Nanobody substitutions against a Thermoplasmata methyltransferase

The target is a class I SAM-dependent methyltransferase from Thermoplasmata, or possibly one domain of it. The site of interest spans several β-strands and their adjoining loops.

Target sequence: MKESLYDIDVIHQRDMMFKKALDQLYNIYEIIFTNISFFAWLYMKFHEPSVKKEINFADIKKSDNVLHIGCGAIPYSLIIFSKDTQAQITGIDNQPQSITKAKKFIGDNKNIHIEQASGETYDVSPFDVILISYGVGDIEAVLKNTLNHLKKNGKIILRKPMTETTKYIDSVIKQHSIKKQKLLLSQESYLLMKQ

Starting binder, a 114-residue nanobody: QVQLVESGGGLVQAEGSLRLSCLVSGDYSDDDPLGWYRQAPGKQREFVARIVSESFIMYADSVRGRFTISKDNSKKTLYLQMGSLQPEDTAVYYCRLGPNSAYWGQGTQVTVSS

Folding the sequences together gives this model.
Amino acid sequence: MKESLYDIDVIHQRDMMFKKALDQLYNIYEIIFTNISFFAWLYMKFHEPSVKKEINFADIKKSDNVLHIGCGAIPYSLIIFSKDTQAQITGIDNQPQSITKAKKFIGDNKNIHIEQASGETYDVSPFDVILISYGVGDIEAVLKNTLNHLKKNGKIILRKPMTETTKYIDSVIKQHSIKKQKLLLSQESYLLMKQ
Amino acid sequence: QVQLVESGGGLVQAEGSLRLSCLVSGDYSDDDPLGWYRQAPGKQREFVARIVSESFIMYADSVRGRFTISKDNSKKTLYLQMGSLQPEDTAVYYCRLGPNSAYWGQGTQVTVSS
Repeated sequence: MKESLYDIDVIHQRDMMFKKALDQLYNIYEIIFTNISFFAWLYMKFHEPSVKKEINFADIKKSDNVLHIGCGAIPYSLIIFSKDTQAQITGIDNQPQSITKAKKFIGDNKNIHIEQASGETYDVSPFDVILISYGVGDIEAVLKNTLNHLKKNGKIILRKPMTETTKYIDSVIKQHSIKKQKLLLSQESYLLMKQ
Repeated sequence: QVQLVESGGGLVQAEGSLRLSCLVSGDYSDDDPLGWYRQAPGKQREFVARIVSESFIMYADSVRGRFTISKDNSKKTLYLQMGSLQPEDTAVYYCRLGPNSAYWGQGTQVTVSS
């Protein structure tokens, strides 16, 4: 009985020490693999095939003015667009902390301009190709703004999760989509044109 | 808080040249985009050109190769050098601070005679 209670306490202490050791190893692992530059680079390489599909999908040329609405804090799409097309790329996001991080990520890339703005009111008329990320605030308001002010022969790439939609988004896709493709992580892209 | 004043408009014959200026006063950053728009009679206002920096310039397809946008930050002045002008370039030309601001100039008339 005394030895049995002592054995239970020893086993519990050993289990707690083992759990603490595993937690410390996990924390060390996270420190090693949460280096922002390295992790951001891996994240970009993972998404690069999907972004290249979108470039080919929309036939993006060097002479195109390209906009990404909802470019995020790690704007890998802007980097890949710039590298593969040599076009001038503008990225916008309405979150100021995302813009601060995005500017650091882009660095001195002369083909990329990043700006804090809302896609609901941004003047899209200068742009030939507009990429819209679904995670923007009011996606329906962004779609309304872009479709209402899209230049003649302008193109929209709508990037969305396959399971996420509304009646309005479905109607926009039905009316304006000319191409569809699947992307990684249960994402999809639609190529939209006005009319 | 920001004021934009265009100048340099006028009447010019086809194939001629004209240089527009826009004086920008008030609180704005050298990194803020500056642009030119135009509105022909009976038409919607359309984008002409935008400059962010000397290495980041956008043109509408209808003016690429004929128009040159530039800026002088020390003079707080935006320029539009227009060459090979055609009658369809006839419009009121406006300068604008950034694509997401409400700051516009009052406009300057450009008329291209045939």

Residues are numbered sequentially along each chain, not by an antibody scheme. All structures and binding effects here are computed, not measured.

At the start, the binder's CDR2 lies against the strands, around target Gln88 and His113. Its CDR3 and framework residues Tyr37 and Phe47 meet the target loop carrying Tyr122, Asp123 and Pro126. Each step applies script-chosen substitutions to the best binder so far, called the template.

Step 1. Were the binder to take on p.Arg96Lys, the predicted result would be essentially no change in binding. Arg96 in CDR3 forms a salt bridge with target Asp123, whereas lysine keeps the charge but finds no lasting partner. This suggests that the bridge contributes little. The starting design remains the template.

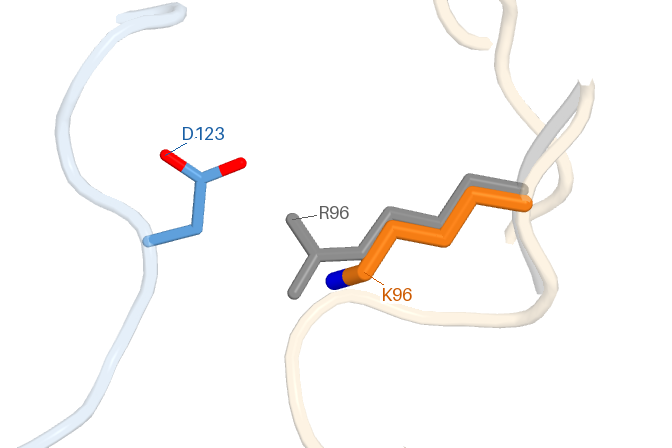
The p.Arg96Lys substitution beside target Asp123, with the old side chain in gray, the new one in orange and target residues in blue. Each close-up shows one of several predicted models, with close polar atoms joined by dashes; only those that persist from model to model count as bonds in the text.

Step 2. As a result of p.Ser55Ala, p.Phe56Leu, p.Arg96Ile and p.Pro99Arg, much predicted affinity is lost. In CDR2, Ala55 keeps serine's contacts, but Leu56 no longer reaches target Gln88 and Ile89 as the aromatic ring does. In CDR3, Ile96 gives up the salt bridge, and Arg99 loses proline's packing against target Tyr122 and Asp123. Poorer packing in both loops is a plausible cause, and none of the four is kept.

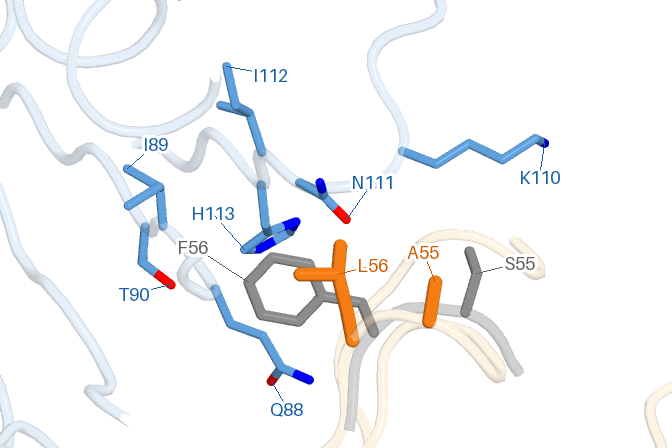
The p.Phe56Leu and p.Ser55Ala substitutions among target Gln88 to Thr90 and Lys110 to His113.

Step 3. Under p.Leu34Lys, p.Ile57Asn, p.Met58Ser and p.Pro99Ser, the interface is predicted to become stronger. Ser99 still rests against target Tyr122 and adds a hydrogen bond to target Glu115, which proline cannot donate. Nearby, binder Asn100 gains a bond to the backbone of target Ser118. Asn57 preserves a backbone hydrogen bond to target Gln88, Ser58 sheds most of methionine's packing, and position 34 in CDR1 has no stable contact either way. The new CDR3 bonds may explain the gain, though no substitution is isolated. All four enter the template.

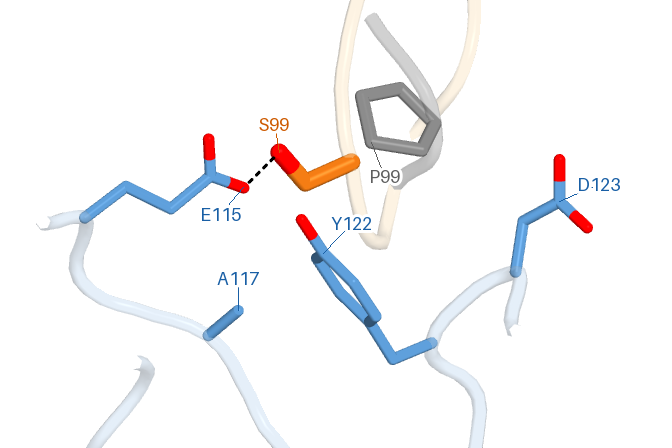
The p.Pro99Ser substitution with target Glu115, Ala117, Tyr122 and Asp123.

Step 4. Were the template to take on p.Gly98Ser, the expected result would be a loss of binding. Neither residue at this CDR3 position holds a target contact, yet binder Ser99 loses its hold on target Glu115 and Tyr122, and binder Asn100 leaves target Ala117. In this setting, glycine seems to permit a loop shape that a side chain disturbs. Gly98 stays.

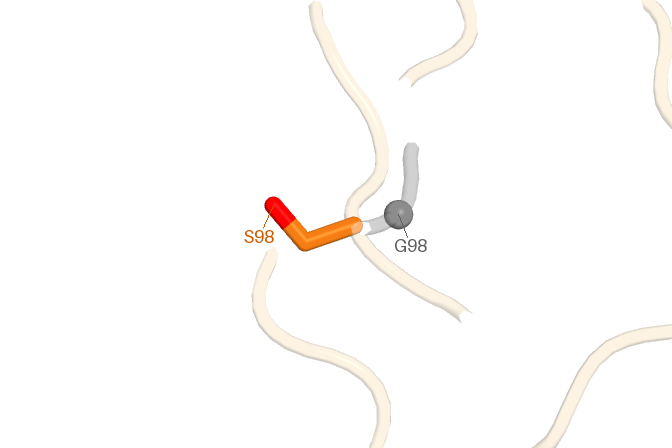
The p.Gly98Ser substitution, with no target residue near enough to draw.

Step 5. As a result of p.Arg50Tyr, computed affinity falls sharply. Arg50 in CDR2, paired with target Glu115 at the start, now hydrogen-bonds to target Thr90 and lies against target Pro126. Tyrosine keeps the proline contact but bonds to target Asn65 instead. A rigid, neutral ring apparently cannot replace arginine's flexible reach and charged tip, and the template keeps Arg50.

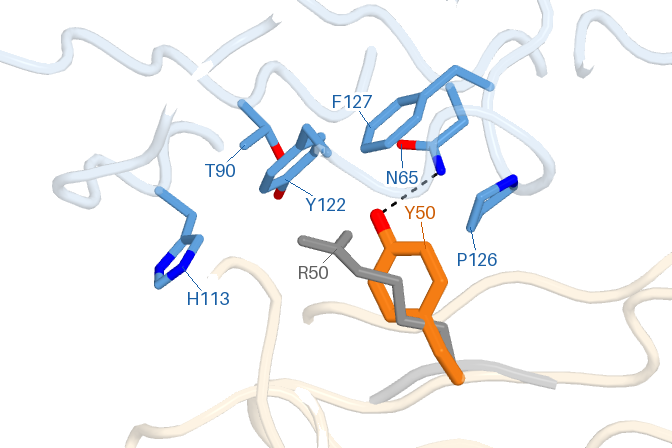
The p.Arg50Tyr substitution among target Asn65, Thr90, Pro126 and Phe127.

Step 6. Under p.Asp31Tyr, p.Arg50Leu, p.Asn57Thr and p.Asn100Thr, the modelled interface becomes far weaker. The variant cannot be placed reliably, so its contacts are unknown. In the template, binder Asn100 hydrogen-bonds to target Thr121 and the Ser118 backbone. Disturbing those bonds while removing the polar tip of binder Arg50 could account for the loss. The set is dropped.

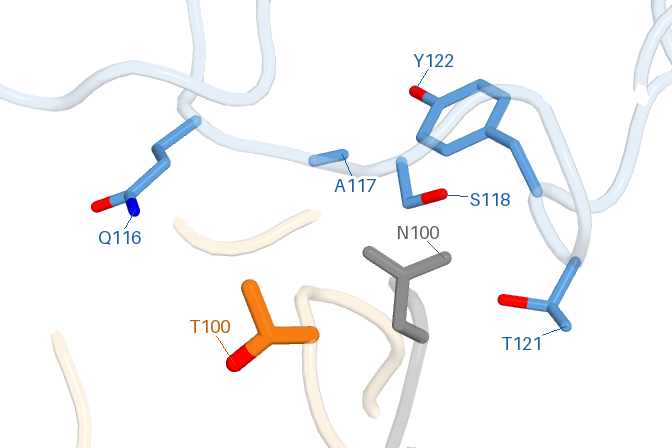
The p.Asn100Thr substitution laid onto the template's pose, near target Ala117, Ser118 and Thr121.

Step 7. Were the binder to adopt p.Ser55Asp and p.Phe56Asn, a large loss of binding would be predicted. Binder Phe56 covers target Gln88, Ile89, Asn111, Ile112 and His113, while the small, polar asparagine engages only Gln88. Asp55 contacts target Gln88 and Lys110, but binder Asn57 loses its backbone bond, and binder Arg64 approaches the similarly charged target Lys151. Losing the ring's broad packing is the likeliest cause, although the pair is not separated. Neither is retained.

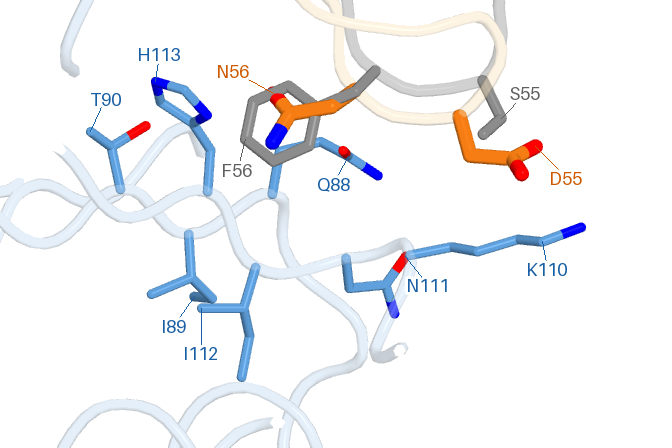
The p.Phe56Asn and p.Ser55Asp substitutions with target Gln88 to Thr90 and Lys110 to His113.

Step 8. As a result of p.Asn57Ile, p.Ser58Phe, p.Ser99Pro and p.Asn100Gly, predicted affinity drops steeply. No dependable pose emerges. The CDR3 changes remove polar side chains facing target Glu115, Ser118 and Thr121, while Phe58 adds bulk where serine only grazes the surface. Either might hurt, and the template is unchanged.

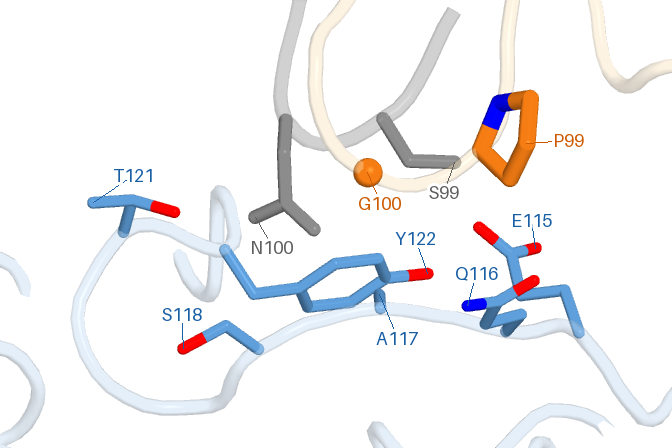
The p.Asn100Gly and p.Ser99Pro substitutions beside target Glu115 to Ser118, Thr121 and Tyr122.

Step 9. Under p.Asn100Tyr, the interface is expected to become weaker. Tyrosine lies against target Gln116 and Ala117 but lacks asparagine's hydrogen bonds to target Ser118 and Thr121. Binder Ser99 also loses its bond to target Glu115, while binder Phe56 gains a backbone bond to target Gln88. The polar loop seems to suit a compact amide better than a large ring, and Asn100 stays.

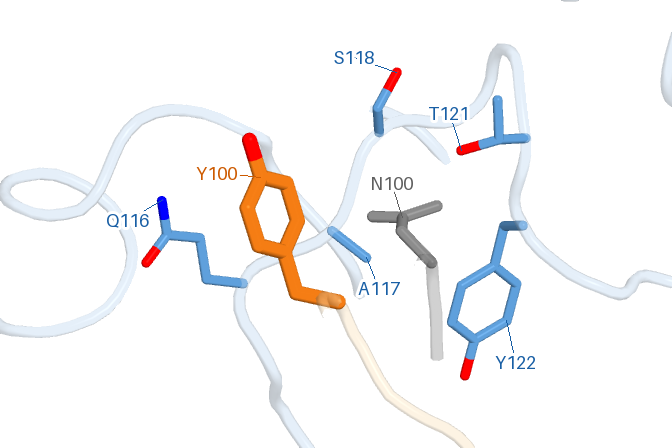
The p.Asn100Tyr substitution with target Gln116, Ala117, Ser118 and Thr121.

Step 10. Were the template to receive p.Asp31Ile, p.Val52Asp, p.Asn57Gln and p.Ser99Pro, predicted binding would be much poorer. Without a trustworthy pose, only the old contacts offer clues. Asp52 puts a charge where valine packs against target His113, and Pro99 cannot reproduce serine's bond to target Glu115. Nothing carries forward.

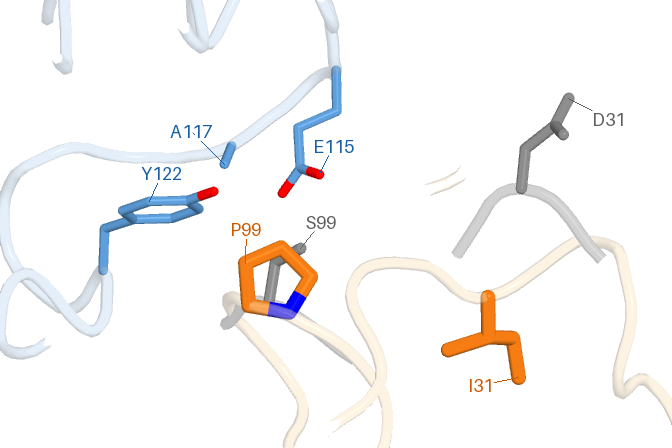
The p.Ser99Pro and p.Asp31Ile substitutions laid onto the template's pose, with target Glu115, Ala117 and Tyr122.

Step 11. As a result of p.Arg50Gln and p.Arg96Thr, a great deal of computed affinity is lost. The variant's placement is uncertain. It lacks both the arginine that reaches target Thr90 and the one paired with target Asp123. Steps 1 and 5 make position 50 the stronger suspect, without settling the matter. The pair is discarded.

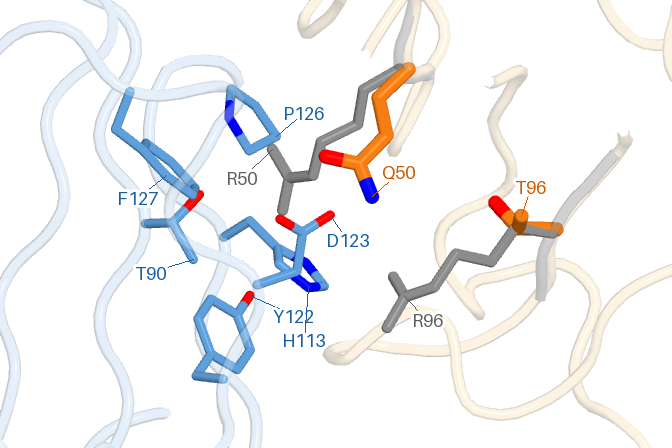
The p.Arg50Gln and p.Arg96Thr substitutions laid onto the template's pose, with target Thr90, Asp123 and Pro126.

Step 12. Under p.Pro33Ala, the modelled interface becomes stronger. Pro33 in CDR1 sits against target His113 and Glu115, which alanine only brushes, and binder Arg96 loses its salt bridge to target Asp123. These contacts do not explain the gain, though releasing proline's backbone constraint may help. Ala33 joins the template.

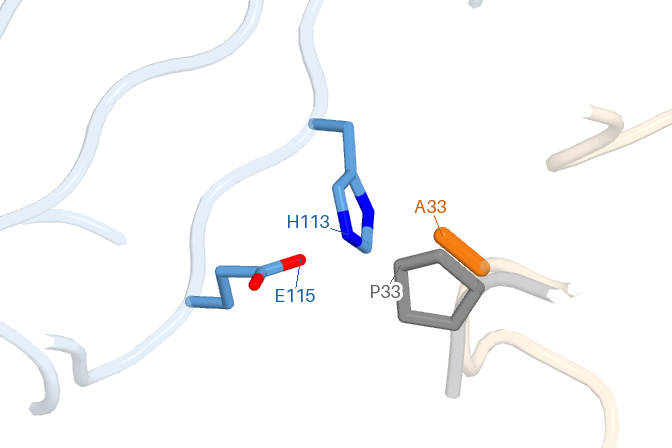
The p.Pro33Ala substitution next to target His113 and Glu115.

Step 13. Were the binder to take on p.Asp31Arg and p.Phe56Leu, the predicted result would be a severe loss of binding. No reliable complex is available to inspect. Binder Asp31 only skims target His113, whereas Phe56 packs broadly across the strands. As in step 2, leucine may be a poor stand-in for the ring, but the charge reversal could also contribute. Neither is kept.

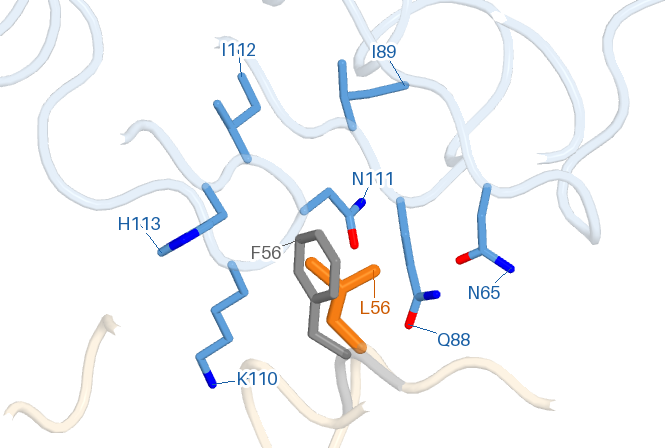
The p.Phe56Leu substitution laid onto the template's pose, among target Gln88, Ile89 and Lys110 to His113.

Step 14. As a result of p.Gly98Ser, now on the Ala33 template, predicted affinity falls heavily. Serine makes only glancing contact with target Glu115. Meanwhile, binder Ser99 loses its bond to that glutamate, and binder Asn100 loses its packing against target Ala117 and its bond to target Ser118. Again the neighbours appear to be displaced with little in return, so the template stands.

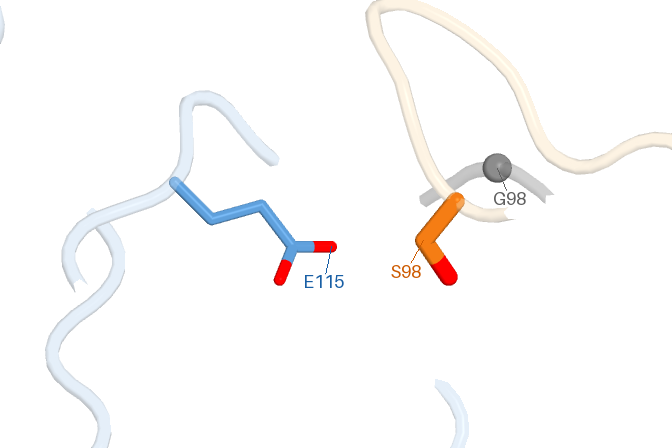
The p.Gly98Ser substitution near target Glu115.

Step 15. Under p.Asp31Ala, p.Arg50Tyr, p.Arg96Thr and p.Asn100Tyr, the interface is predicted to become far weaker. The pose is too uncertain to assign contacts. Each tyrosine is unfavorable alone on an earlier template, where Tyr50 loses the bond to target Thr90 and Tyr100 those to target Ser118 and Thr121. Both probably contribute here, and the set is rejected.

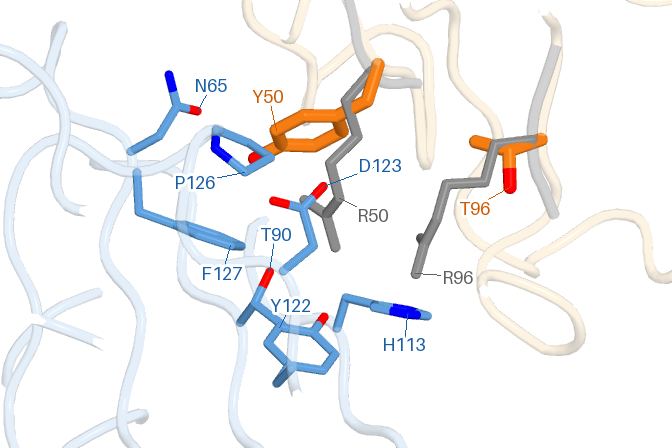
The p.Arg50Tyr and p.Arg96Thr substitutions laid onto the template's pose, with target Asn65, Thr90, Asp123 and Pro126.

Step 16. Were the template to adopt p.Asn100Gly, binding would be expected to weaken. Glycine gives up the hydrogen bonds to target Ser118 and Thr121, and binder Ser99 loses its bond to target Glu115. The salt bridge from binder Arg96 returns but evidently does not compensate. Asn100 is retained.

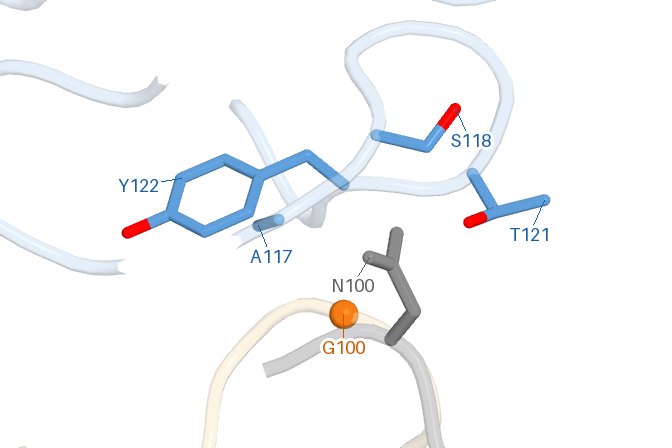
The p.Asn100Gly substitution beside target Ala117, Ser118, Thr121 and Tyr122.

Step 17. As a result of p.Ser101Ala, computed affinity is lost. Ser101 in CDR3 has no persistent target contact, and alanine scarcely reaches target Thr121. However, binder Asn100 loses its contacts with target Ala117 and Ser118, even as binder Arg96 regains its salt bridge. Serine may help position the loop, and it stays.

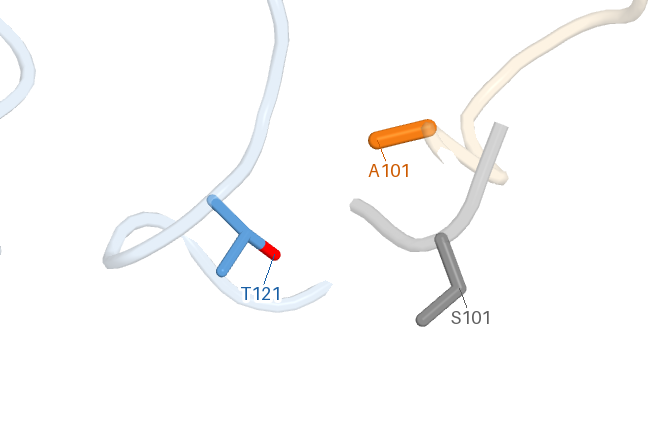
The p.Ser101Ala substitution near target Thr121, with the old binder laid onto the new pose.

Step 18. Under p.Arg96Ser and p.Gly98Ser, the predicted interface becomes stronger. Arg96 has only marginal contact with target Asp123 in this template, and Ser96 has no lasting contact. Ser98 now packs against target Tyr122 and forms a backbone-to-backbone hydrogen bond with target Asp123. Binder Arg50 gains a bond to target Tyr122, and binder Ala33 a backbone bond to target Glu115. In exchange, binder Ser99 and Asn100 lose the same contacts as in step 14, and binder Asp32 nears the like charge of target Glu115. Only position 96 differs from that variant, so removing the long arginine plausibly lets the Ser98 loop settle differently. Ser96 is not tested alone, and both substitutions are kept.

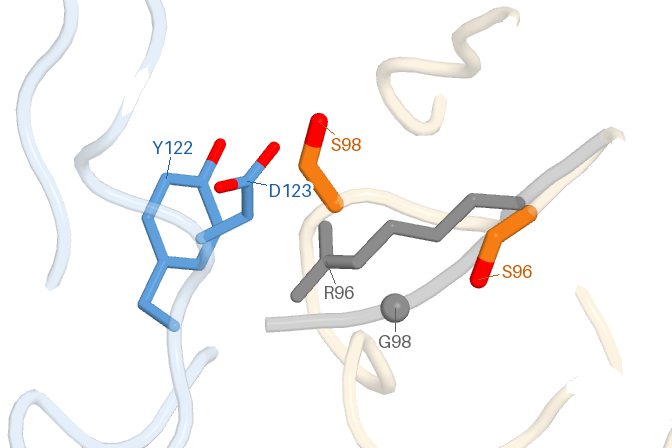
The p.Gly98Ser and p.Arg96Ser substitutions beside target Tyr122 and Asp123, with the old binder laid onto the new pose.

The best design overall comes from step 18 and carries p.Pro33Ala, p.Leu34Lys, p.Ile57Asn, p.Met58Ser, p.Arg96Ser, p.Gly98Ser and p.Pro99Ser. It is predicted to bind far better than the start, with a confidently modelled interface.

Final sequence: QVQLVESGGGLVQAEGSLRLSCLVSGDYSDDDAKGWYRQAPGKQREFVARIVSESFNSYADSVRGRFTISKDNSKKTLYLQMGSLQPEDTAVYYCSLSSNSAYWGQGTQVTVSS

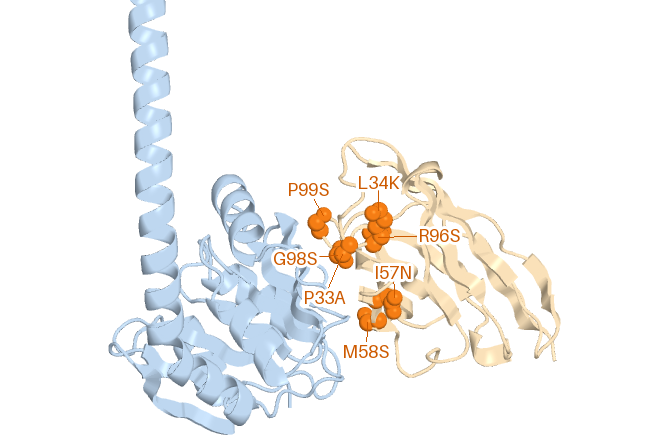
The whole final complex, with the target in pale blue, the binder in pale orange and side chains that differ from the start as orange spheres.

So what does this target want? In CDR2, the predictions favor an aromatic Phe56 across target Gln88, Ile89 and Asn111 to His113, and a long, hydrogen-bonding Arg50 reaching target Thr90 and Tyr122. Hydrophobic Val52 meets target His113, while position 57 holds target Gln88 through a backbone bond. In the framework, aromatic Tyr37 and Phe47 contact target Asp123 and Pro126, though neither is varied.

Elsewhere in the binder, the predictions favor small residues: alanine at 33, and serines at 96, 98, 99 and 101, with the last three lying along target Thr121 to Asp123. Asn100 outperforms tyrosine and glycine on earlier templates, although it is not among the final contacts.

The predictions argue against replacing binder Arg50 and, on evidence from combined substitutions only, against shrinking Phe56 or restoring Pro99. The salt bridge from binder Arg96 appears dispensable. Avoid combining that arginine with Ser98, which improves predicted binding here only alongside Ser96.